An arginine in a loop just beyond the target's first helix is the landmark of this site, lying beside a hydrophobic patch on an otherwise strongly basic surface. The target is the 50S ribosomal protein L7ae from a Bacillota bacterium, and the binder is a nanobody. Every structure and outcome described here is predicted by a model, and none has been measured.

Target sequence: MDDRLLQFLGIAWRARAMIVGEYPCLSAIRAGRGSLLILAQDASANTADRLQAAANYRSIPCIVTRSKAQLGRAIGQNQRVALLVTDRNFARKLEELARE

Starting nanobody: QVQLVESGGGSVQPGESLRLSCQASGRSLDWFPVAWYRQAPGKQRELVARITSDDDTEYGDSAWGRFTISRDNTRNTVYLQMTSLNVEDTAVYYCNGLALSEDDPLDYYEYWGRGTQVTVSS

Backbone model:
Amino acid sequence: MDDRLLQFLGIAWRARAMIVGEYPCLSAIRAGRGSLLILAQDASANTADRLQAAANYRSIPCIVTRSKAQLGRAIGQNQRVALLVTDRNFARKLEELARE
Amino acid sequence: QVQLVESGGGSVQPGESLRLSCQASGRSLDWFPVAWYRQAPGKQRELVARITSDDDTEYGDSAWGRFTISRDNTRNTVYLQMTSLNVEDTAVYYCNGLALSEDDPLDYYEYWGRGTQVTVSS
Repeated sequence: MDDRLLQFLGIAWRARAMIVGEYPCLSAIRAGRGSLLILAQDASANTADRLQAAANYRSIPCIVTRSKAQLGRAIGQNQRVALLVTDRNFARKLEELARE
Repeated sequence: QVQLVESGGGSVQPGESLRLSCQASGRSLDWFPVAWYRQAPGKQRELVARITSDDDTEYGDSAWGRFTISRDNTRNTVYLQMTSLNVEDTAVYYCNGLALSEDDPLDYYEYWGRGTQVTVSS
């Protein structure tokens, strides 16, 4: 399956340009870190609301895409509800890929 | 076409400080994440520190609280300031960069420096 967005997430993970997981992402966003939040489509309403509110307060864009299983698999892990991209060049490319 | 060149390694006594430099040519360092890794004899290579284009930093467990990574874009150089060195810090330190291709976003280039030896002994 050729999913270019998921493949690129794997590259961002290898580059260490990513924070993974709900609590680590929320903590980092609240500290003013991050360039792009990736949120799974099947996140619970409470999780999605909390992360999106934090990102919005910090003016960090958010993309809601793919399932928790897909996001986890893209970085060689179990299900992941949230990924935070911490490099602006990687974030820009992800936004481009999300519009494909 | 990108080269990463480390410098600043050497022999020091426990408790002393040392600053490593990683200078890039061919491409600006604010274009991609840069990391310092180290490898001691008989051990696997481990992350020491990483800095992104946004100046976001990450430190490995062994470096926490003692080392600082920074970037000087005017000199196109990433530094690793190491303090309170101990014998467990003896290793070859490598500079690493992972730059995206300008053509296909799924293509990337990974660059490694030759390494610089740091030796801590009395």

Numbering runs sequentially along each chain and follows no antibody scheme. That arginine is target Arg16, and it initially meets the nanobody's framework and CDR2. CDR1 and CDR2 lie against the target's Thr86 to Phe90 segment, while CDR3 covers the helix bearing Phe8, Ile11 and Ala15. Each round changes the nanobody and is compared with the working design, the best one so far.

## Round 1: E102D/Y108D

E102D/Y108D is computed to be unfavorable. Neither glutamate nor aspartate makes a steady contact at CDR3 position 102. Binder Tyr108, however, packs against target Ile11 and hydrogen bonds to Arg14. With aspartate there, the nanobody adopts a different pose, in which Asp108 forms salt bridges with the target's Arg30 and Arg50. A small acid probably suits the hydrophobic helix face poorly, and this target offers it arginines elsewhere. The starting design stays.

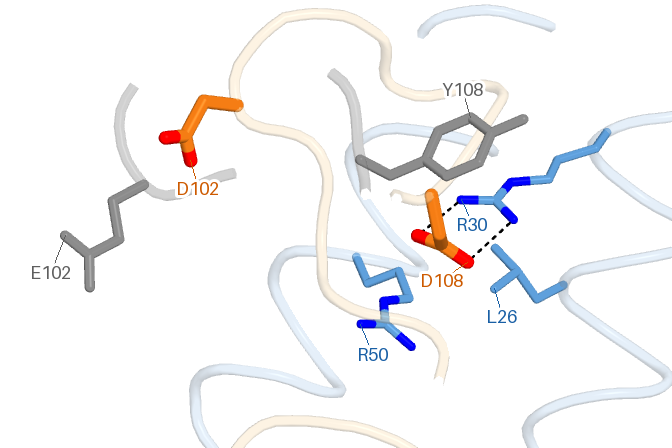
Y108D and E102D near target Leu26, Arg30 and Arg50, with the old binder laid onto the new pose; old side chains are gray, new ones orange and target residues blue. The close-ups each come from a single predicted structure, whose polar contacts are dashed; a bond that most other predictions lack is treated as absent in the text.

## Round 2: F32I/R50K

With F32I/R50K, computed binding goes down. In CDR1, Phe32 only grazes target Asp87 and Asn89, and isoleucine grazes just Asp87. In CDR2, lysine reproduces binder Arg50's packing on target Arg16 and its hydrogen bond to that residue's backbone. The losses are nearby: binder Pro33 leaves target Asp87, and binder Glu58 loses its salt bridge to Arg16. Either change could have unsettled these neighbors, and neither is kept.

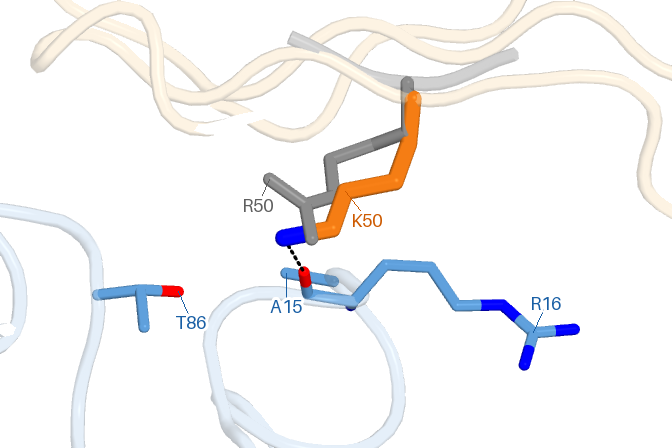
R50K with target Ala15, Arg16 and Thr86.

## Round 3: D56Q/L98D

D56Q/L98D is computed to be strongly unfavorable. No reliable pose emerges, so only the old contacts can guide us. Asp56 in CDR2 forms a salt bridge with target Arg33 and packs on Thr86, while Leu98 in CDR3 rests on target Arg14 and Ala15. The pair removes a complementary charge at one place and puts a charge into nonpolar packing at another, and either might do the damage.

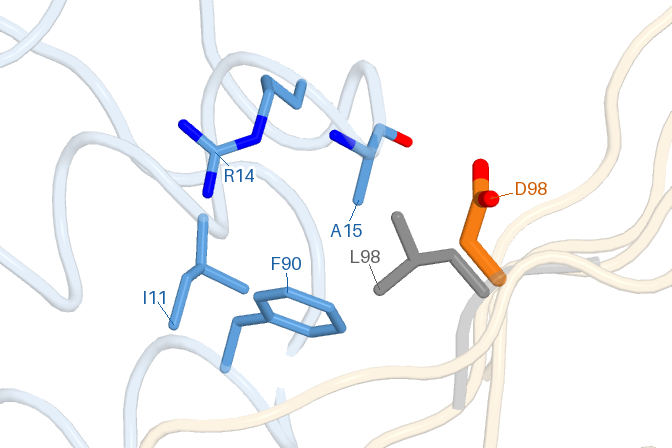
L98D with target Ile11, Arg14, Ala15 and Phe90.

## Round 4: L98D

L98D alone sends computed binding sharply down, so it needs no help from D56Q. The leucine's packing on target Arg14 and Ala15 disappears as the nanobody shifts to another pose, where Asp98 packs against and hydrogen bonds to target Tyr23 and pairs with Arg30. Burying a carboxylate against an alanine is presumably too costly, even with arginines close by. Leu98 stays in the working design.

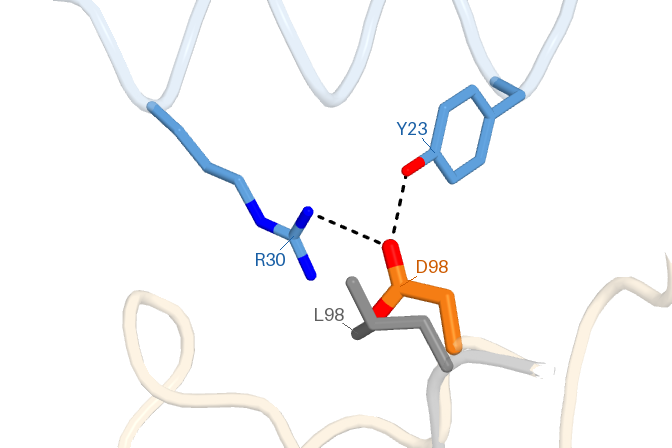
L98D with target Tyr23 and Arg30, the old binder laid onto the new pose.

## Round 5: S53F/P105E

For S53F/P105E the computed result is very unfavorable, and the model cannot place the nanobody with confidence. Ser53 in CDR2 hydrogen bonds to target Asp87 and Asn89, and its backbone bonds to Asp87 and Arg88. Phenylalanine has no hydroxyl and needs far more room. In CDR3, glutamate replaces a proline that packs on target Phe8 and Leu97. Both changes are plausible culprits, and both are dropped.

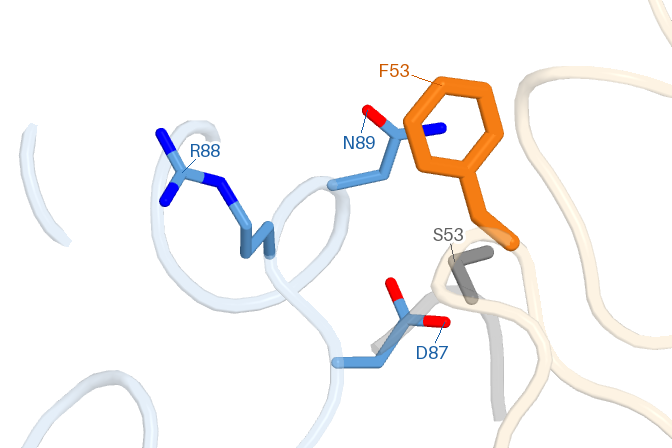
S53F with target Asp87, Arg88 and Asn89.

## Round 6: D54N/L98I

Computed binding goes up with D54N/L98I. In CDR2, Asn54 keeps the aspartate's hydrogen bonds to target Ser35 and the Arg88 backbone, and still packs on Arg88, but gives up the salt bridge and the packing on Asp87. A neutral amide may be more comfortable so near that acidic residue. Ile98 covers target Arg14 and Ala15 as leucine did.

Elsewhere, the backbone of binder Thr57 gains a hydrogen bond to target Arg33, while the binder's Pro33 and Glu58 lose hold of Asp87 and Arg16, respectively. The credit cannot be divided, and both changes enter the working design.

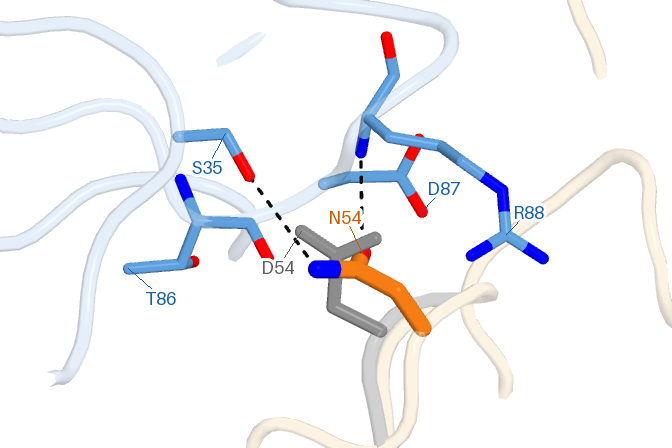
D54N with target Ser35, Thr86, Asp87 and Arg88.

## Round 7: D30S/T52I

D30S/T52I is computed to be highly unfavorable, leaving no trustworthy pose. Asp30 in CDR1 only brushes target Asn89 at this stage. Thr52 in CDR2 is more engaged, packing on target Thr86 and Asp87 and hydrogen bonding to the Thr86 backbone. Isoleucine keeps the branching but replaces the hydroxyl with a larger nonpolar group, which makes it the likelier cause. The pair is set aside.

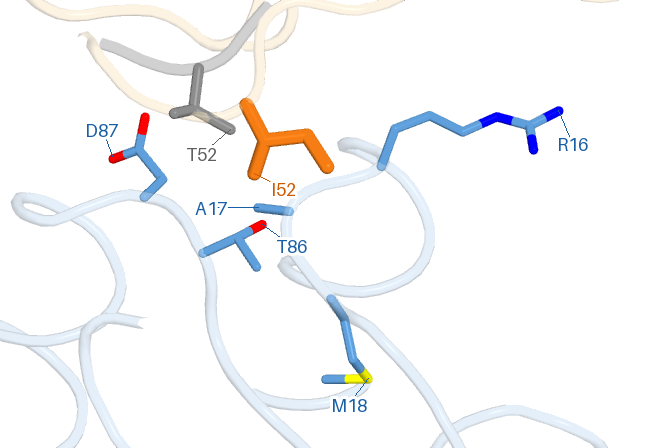
T52I with target Arg16, Ala17, Met18, Thr86 and Asp87, the variant laid onto the earlier design's pose.

## Round 8: I98P/Y108L

Under I98P/Y108L, computed binding goes down a long way. Pro98 keeps target Ala15 but loses Arg14, while Leu108 adds Ala15 and Phe90 to the tyrosine's packing on Ile11 and Arg14. Binder Asp56 also gains contacts with target Arg33 and Gly34.

The losses center on target Arg16. Framework Tyr37 and Leu47 let go of it, and binder Arg50 loses its hydrogen bond to the Arg16 backbone while the positive charges sit close. Proline may distort the base of CDR3, though the contacts do not settle the cause. Neither change is kept.

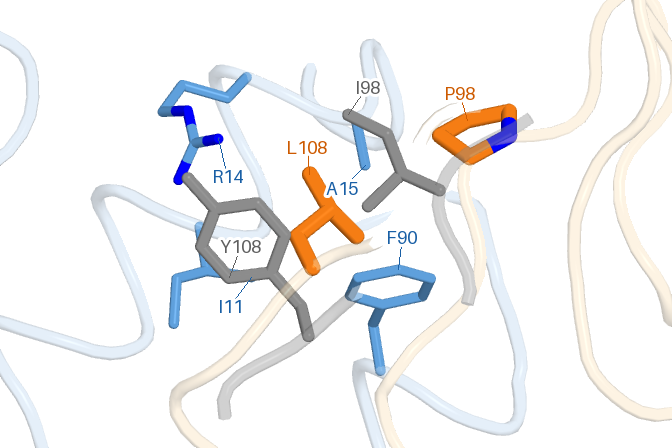
Y108L and I98P with target Ile11, Arg14, Ala15 and Phe90.

## Round 9: P33I/V34M

The CDR1 pair P33I/V34M is computed to be favorable. Where Pro33 packs only on target Phe90, isoleucine reaches Ala17 and Asp87 too, probably filling the space better. Position 34 has no steady target contact as valine or methionine, so any contribution is likely indirect.

Binder Asp56 gains packing on target Arg33 and a hydrogen bond to the Gly34 backbone. Binder Arg50 moves away from Arg33's charge and close to Arg16's, losing its hydrogen bond to the Arg16 backbone, and binder Leu47 leaves Arg16. Much of this also happens in round 8, so those shifts alone cannot explain either outcome. Both changes are carried forward.

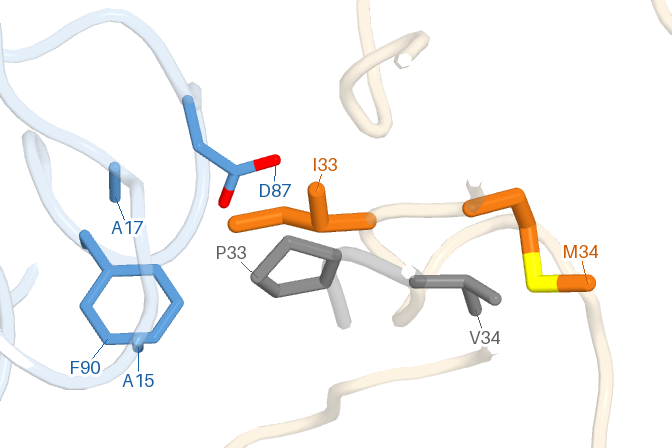
P33I and V34M with target Ala15, Ala17, Asp87 and Phe90.

## Round 10: I98L/Y109F

I98L/Y109F takes computed binding down. The restored leucine touches target Phe90 as well as Ala15, the isoleucine's partner, and position 109 makes no steady contact with either ring. However, binder Tyr108 loses its packing on target Arg14 and Ala15. A different shape at 98 or the missing hydroxyl at 109 may reseat CDR3. The working design retains Ile98 and Tyr109.

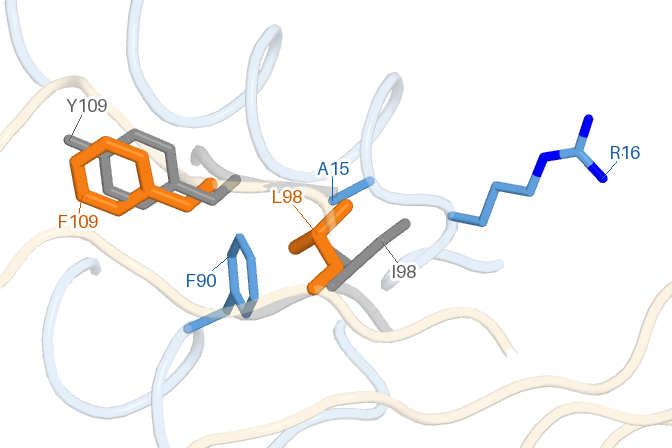
I98L and Y109F with target Ala15, Arg16 and Phe90.

## Round 11: S53P/N54D

S53P/N54D is computed to be severely unfavorable, and no convincing pose is found. Ser53 uses both backbone and side chain to hydrogen bond to target Asp87, and it also bonds to Asn89. Proline has neither a backbone NH nor a hydroxyl. Aspartate at 54 was compatible with docking in the starting design, so suspicion falls mainly on the proline. Both changes are discarded.

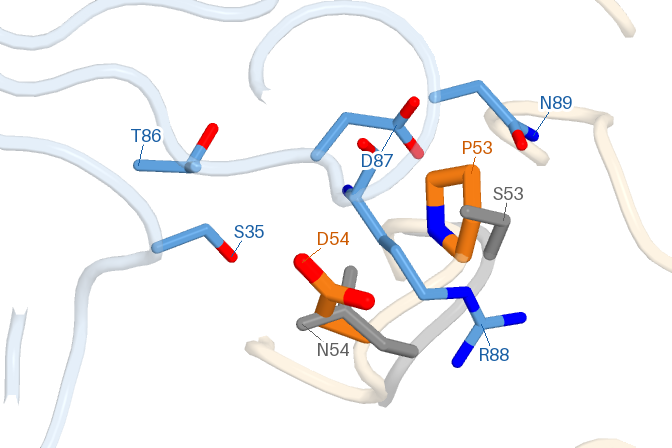
N54D and S53P with target Ser35, Thr86, Asp87, Arg88 and Asn89, the variant laid onto the earlier design's pose.

## Round 12: R50D

Computed binding goes down steeply with R50D. Binder Arg50 packs on target Arg16 despite their like charges, and the short aspartate hardly reaches it, forming no salt bridge. Binder Ile33 picks up target Ala15, but Tyr108 comes off Arg14 and Ala15. Arginines can stack through their flat guanidinium groups, and such packing may matter more here than the repulsion. Arg50 stays.

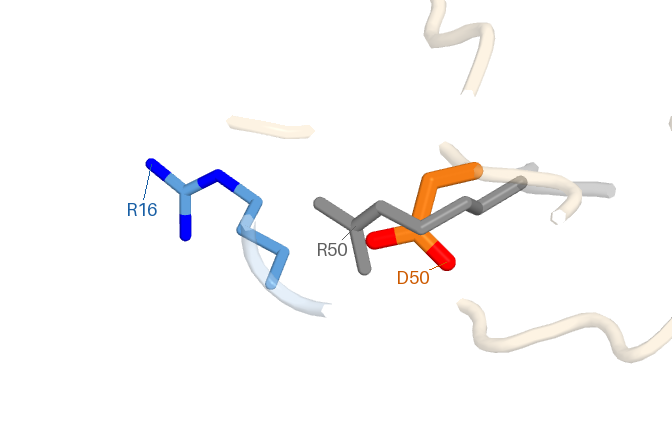
R50D with target Arg16.

## Round 13: L106F/E110F

L106F/E110F, both in CDR3, is computed to be unfavorable by a wide margin. Leu106 packs on target Gln7 and Phe8, whereas phenylalanine keeps Phe8 and exchanges Gln7 for Arg4 and Ile11. Binder Glu110 has a salt bridge to target Arg16 in the working design, and its replacement merely skims Arg14. Binder Tyr108 again loses Arg14 and Ala15. The lost charge pair or the added bulk could be responsible, and neither change is adopted.

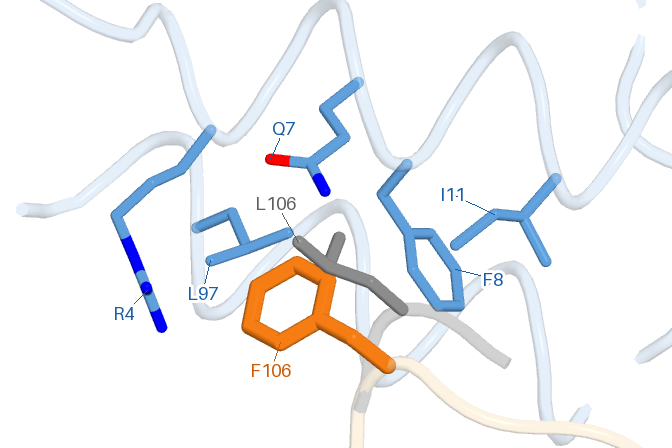
L106F with target Arg4, Gln7, Phe8, Ile11 and Leu97.

## Round 14: D30E/T57Q

D30E/T57Q leaves computed binding essentially unchanged. The backbone hydrogen bond from binder Asp30 to target Asn89 fades to a glancing contact with glutamate. In CDR2, Gln57 keeps the threonine's hydrogen bond to target Arg33, as one would expect for a bond made through the binder's backbone. Both positions seem tolerant, and the working design stays as it is.

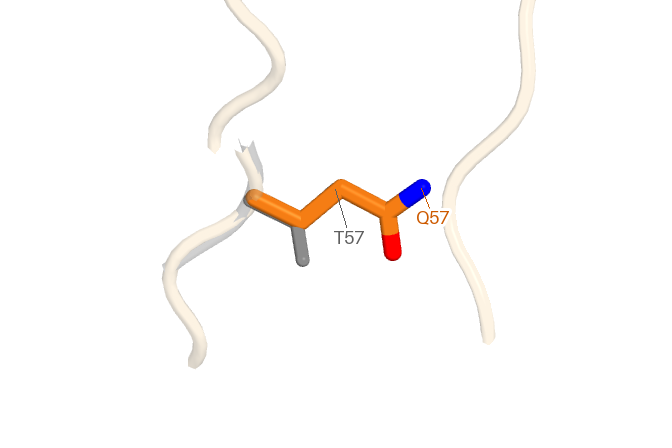
T57Q, with no target residue close enough to be drawn.

## Round 15: S53Y/P105A

With S53Y/P105A, computed binding goes far down and the pose becomes uncertain. By now binder Pro105 lies only loosely against target Arg4, Phe8 and Lys93, while Ser53 still hydrogen bonds to Asp87 and Asn89. Tyrosine has a hydroxyl, but holds it much farther from the backbone. Phenylalanine, proline and tyrosine at 53 all accompany loss of the pose, which points to a tight polar site, although each comes with a second change. The pair is rejected.

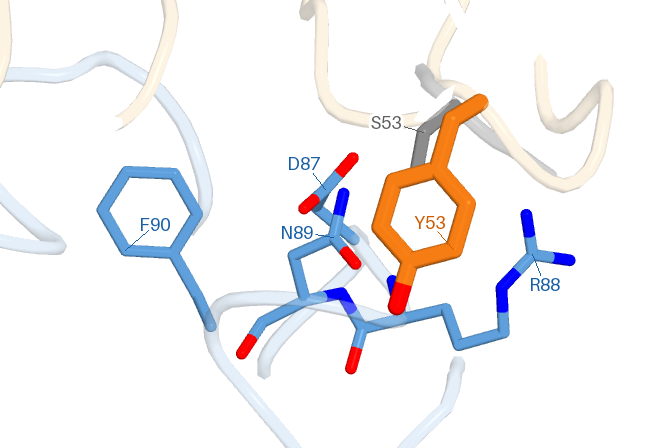
S53Y with target Asp87, Arg88, Asn89 and Phe90, the variant laid onto the earlier design's pose.

## Round 16: P105Q

P105Q is computed to be favorable. Glutamine makes no steady target contact, giving up the proline's slight touches on Arg4, Phe8 and Lys93, but neighboring binder Leu106 gains packing on target Arg4. Releasing the proline's backbone constraint may let CDR3 settle against the helix. That proline is dispensable here also strengthens the suspicion on position 53 in rounds 5 and 15. Gln105 joins the working design.

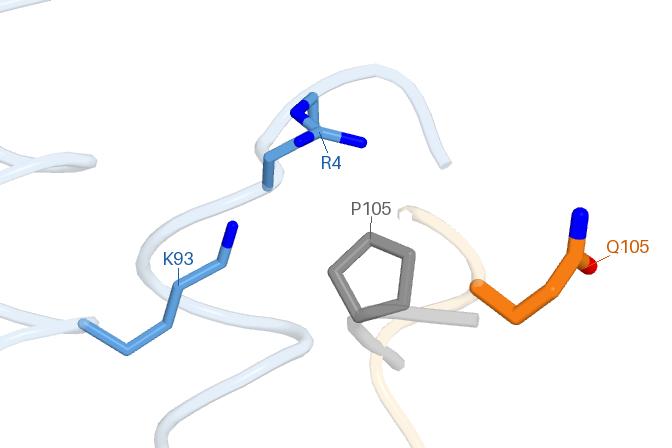
P105Q with target Arg4 and Lys93.

## Round 17: L100F/E110D

Computed binding goes down for L100F/E110D. In CDR3, phenylalanine keeps Leu100's packing on target Phe8, Asn89 and Phe90 and adds Lys93, but binder Tyr108 loses target Ala15. Position 110 now has no steady contact as either glutamate or aspartate. The larger ring may push the loop out of place, although its effect is not isolated. Neither change is carried forward.

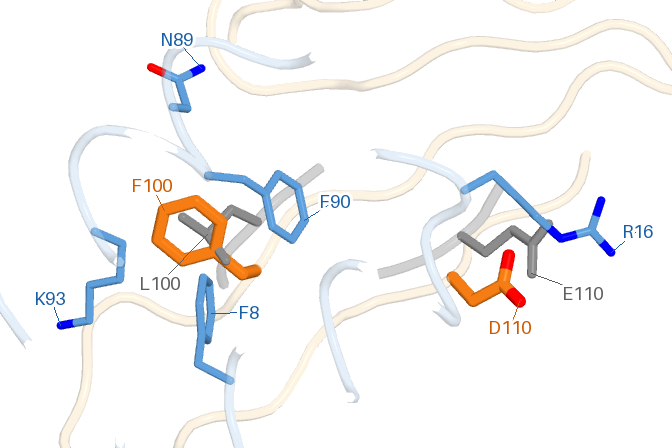
L100F and E110D with target Phe8, Arg16, Asn89, Phe90 and Lys93.

## Round 18: D56T/D107E

D56T/D107E comes out as unfavorable in the computation. Threonine at 56 still packs on target Arg33, but loses the aspartate's salt bridge to it, the hydrogen bond to the Gly34 backbone and the packing on Thr86. In CDR3, either acid at 107 only brushes target Ile11. The missing carboxylate at 56 is the more likely explanation, and the working design keeps both aspartates.

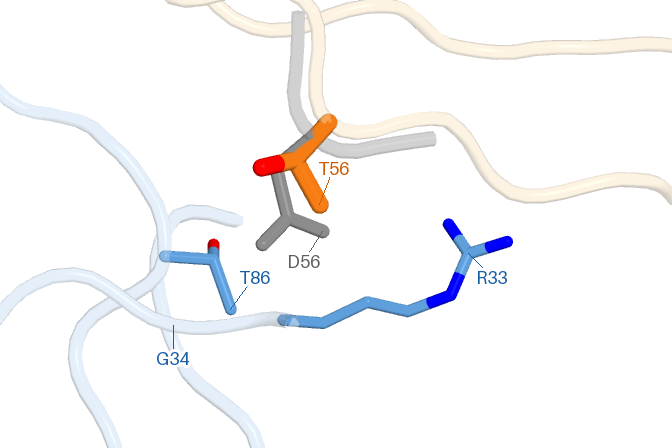
D56T with target Arg33, Gly34 and Thr86.

## Round 19: R50Y

R50Y is computed to be unfavorable. Tyrosine packs on target Arg16, hydrogen bonds to its backbone and removes the like-charge pairing, while binder Glu58 gains a salt bridge to target Arg33. These contacts look attractive and do not explain the decline. The drop is smaller than with aspartate, consistent with some value in reaching Arg16, but arginine stays.

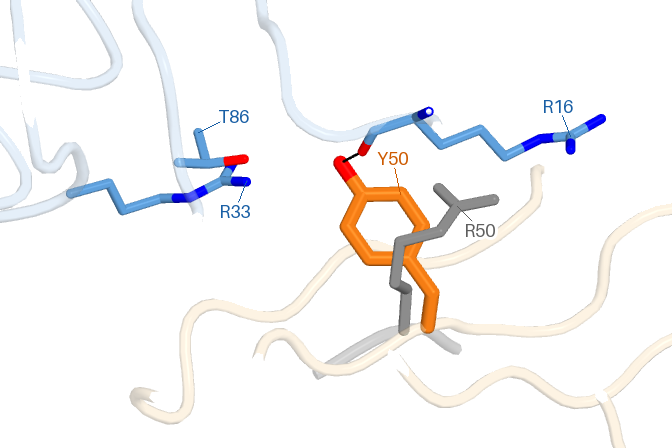
R50Y with target Arg16, Arg33 and Thr86.

## What the target wants

The best design is the one from round 16, carrying P33I/V34M/D54N/L98I/P105Q. Its computed binding is far above the starting design's, and its interface is predicted with confidence.

Final nanobody: QVQLVESGGGSVQPGESLRLSCQASGRSLDWFIMAWYRQAPGKQRELVARITSNDDTEYGDSAWGRFTISRDNTRNTVYLQMTSLNVEDTAVYYCNGIALSEDDQLDYYEYWGRGTQVTVSS

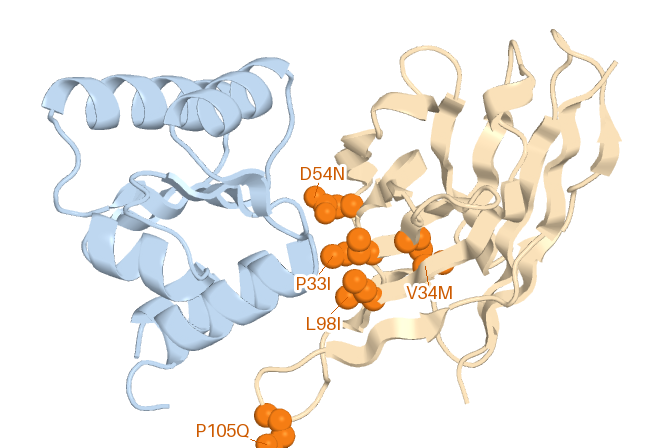
The whole final complex, with the target pale blue, the binder pale orange and the side chains that differ from the start as orange spheres.

The predictions favor a precise polar fit in CDR2. Small hydroxyl side chains at binder positions 52 and 53 hydrogen bond to target Thr86, Asp87 and Asn89. An amide at 54 serves target Ser35 and Arg88, and an aspartate at 56 engages Arg33 and Gly34. At 50, arginine is preferred against target Arg16 despite its charge.

On the hydrophobic patch, they favor moderately sized aliphatic side chains: binder Ile33 against target Ala17 and Phe90, Ile98 on Ala15, Leu100 against Phe8 and Phe90, and Leu106 along Arg4, Gln7, Phe8 and Leu97. Binder Tyr108 covers target Ile11, Arg14 and Ala15, and several poorer variants loosen that packing. Position 105 does better with glutamine than proline, even without a contact of its own.

The clearest things to avoid are aspartates at 50 and 98, however inviting the basic surface looks. With less certainty, because the changes come in pairs, the predictions also disfavor an acid at 108, a nonpolar residue at 52, bulk at 53, proline at 53 or 98, and aromatic rings at 100 or 106.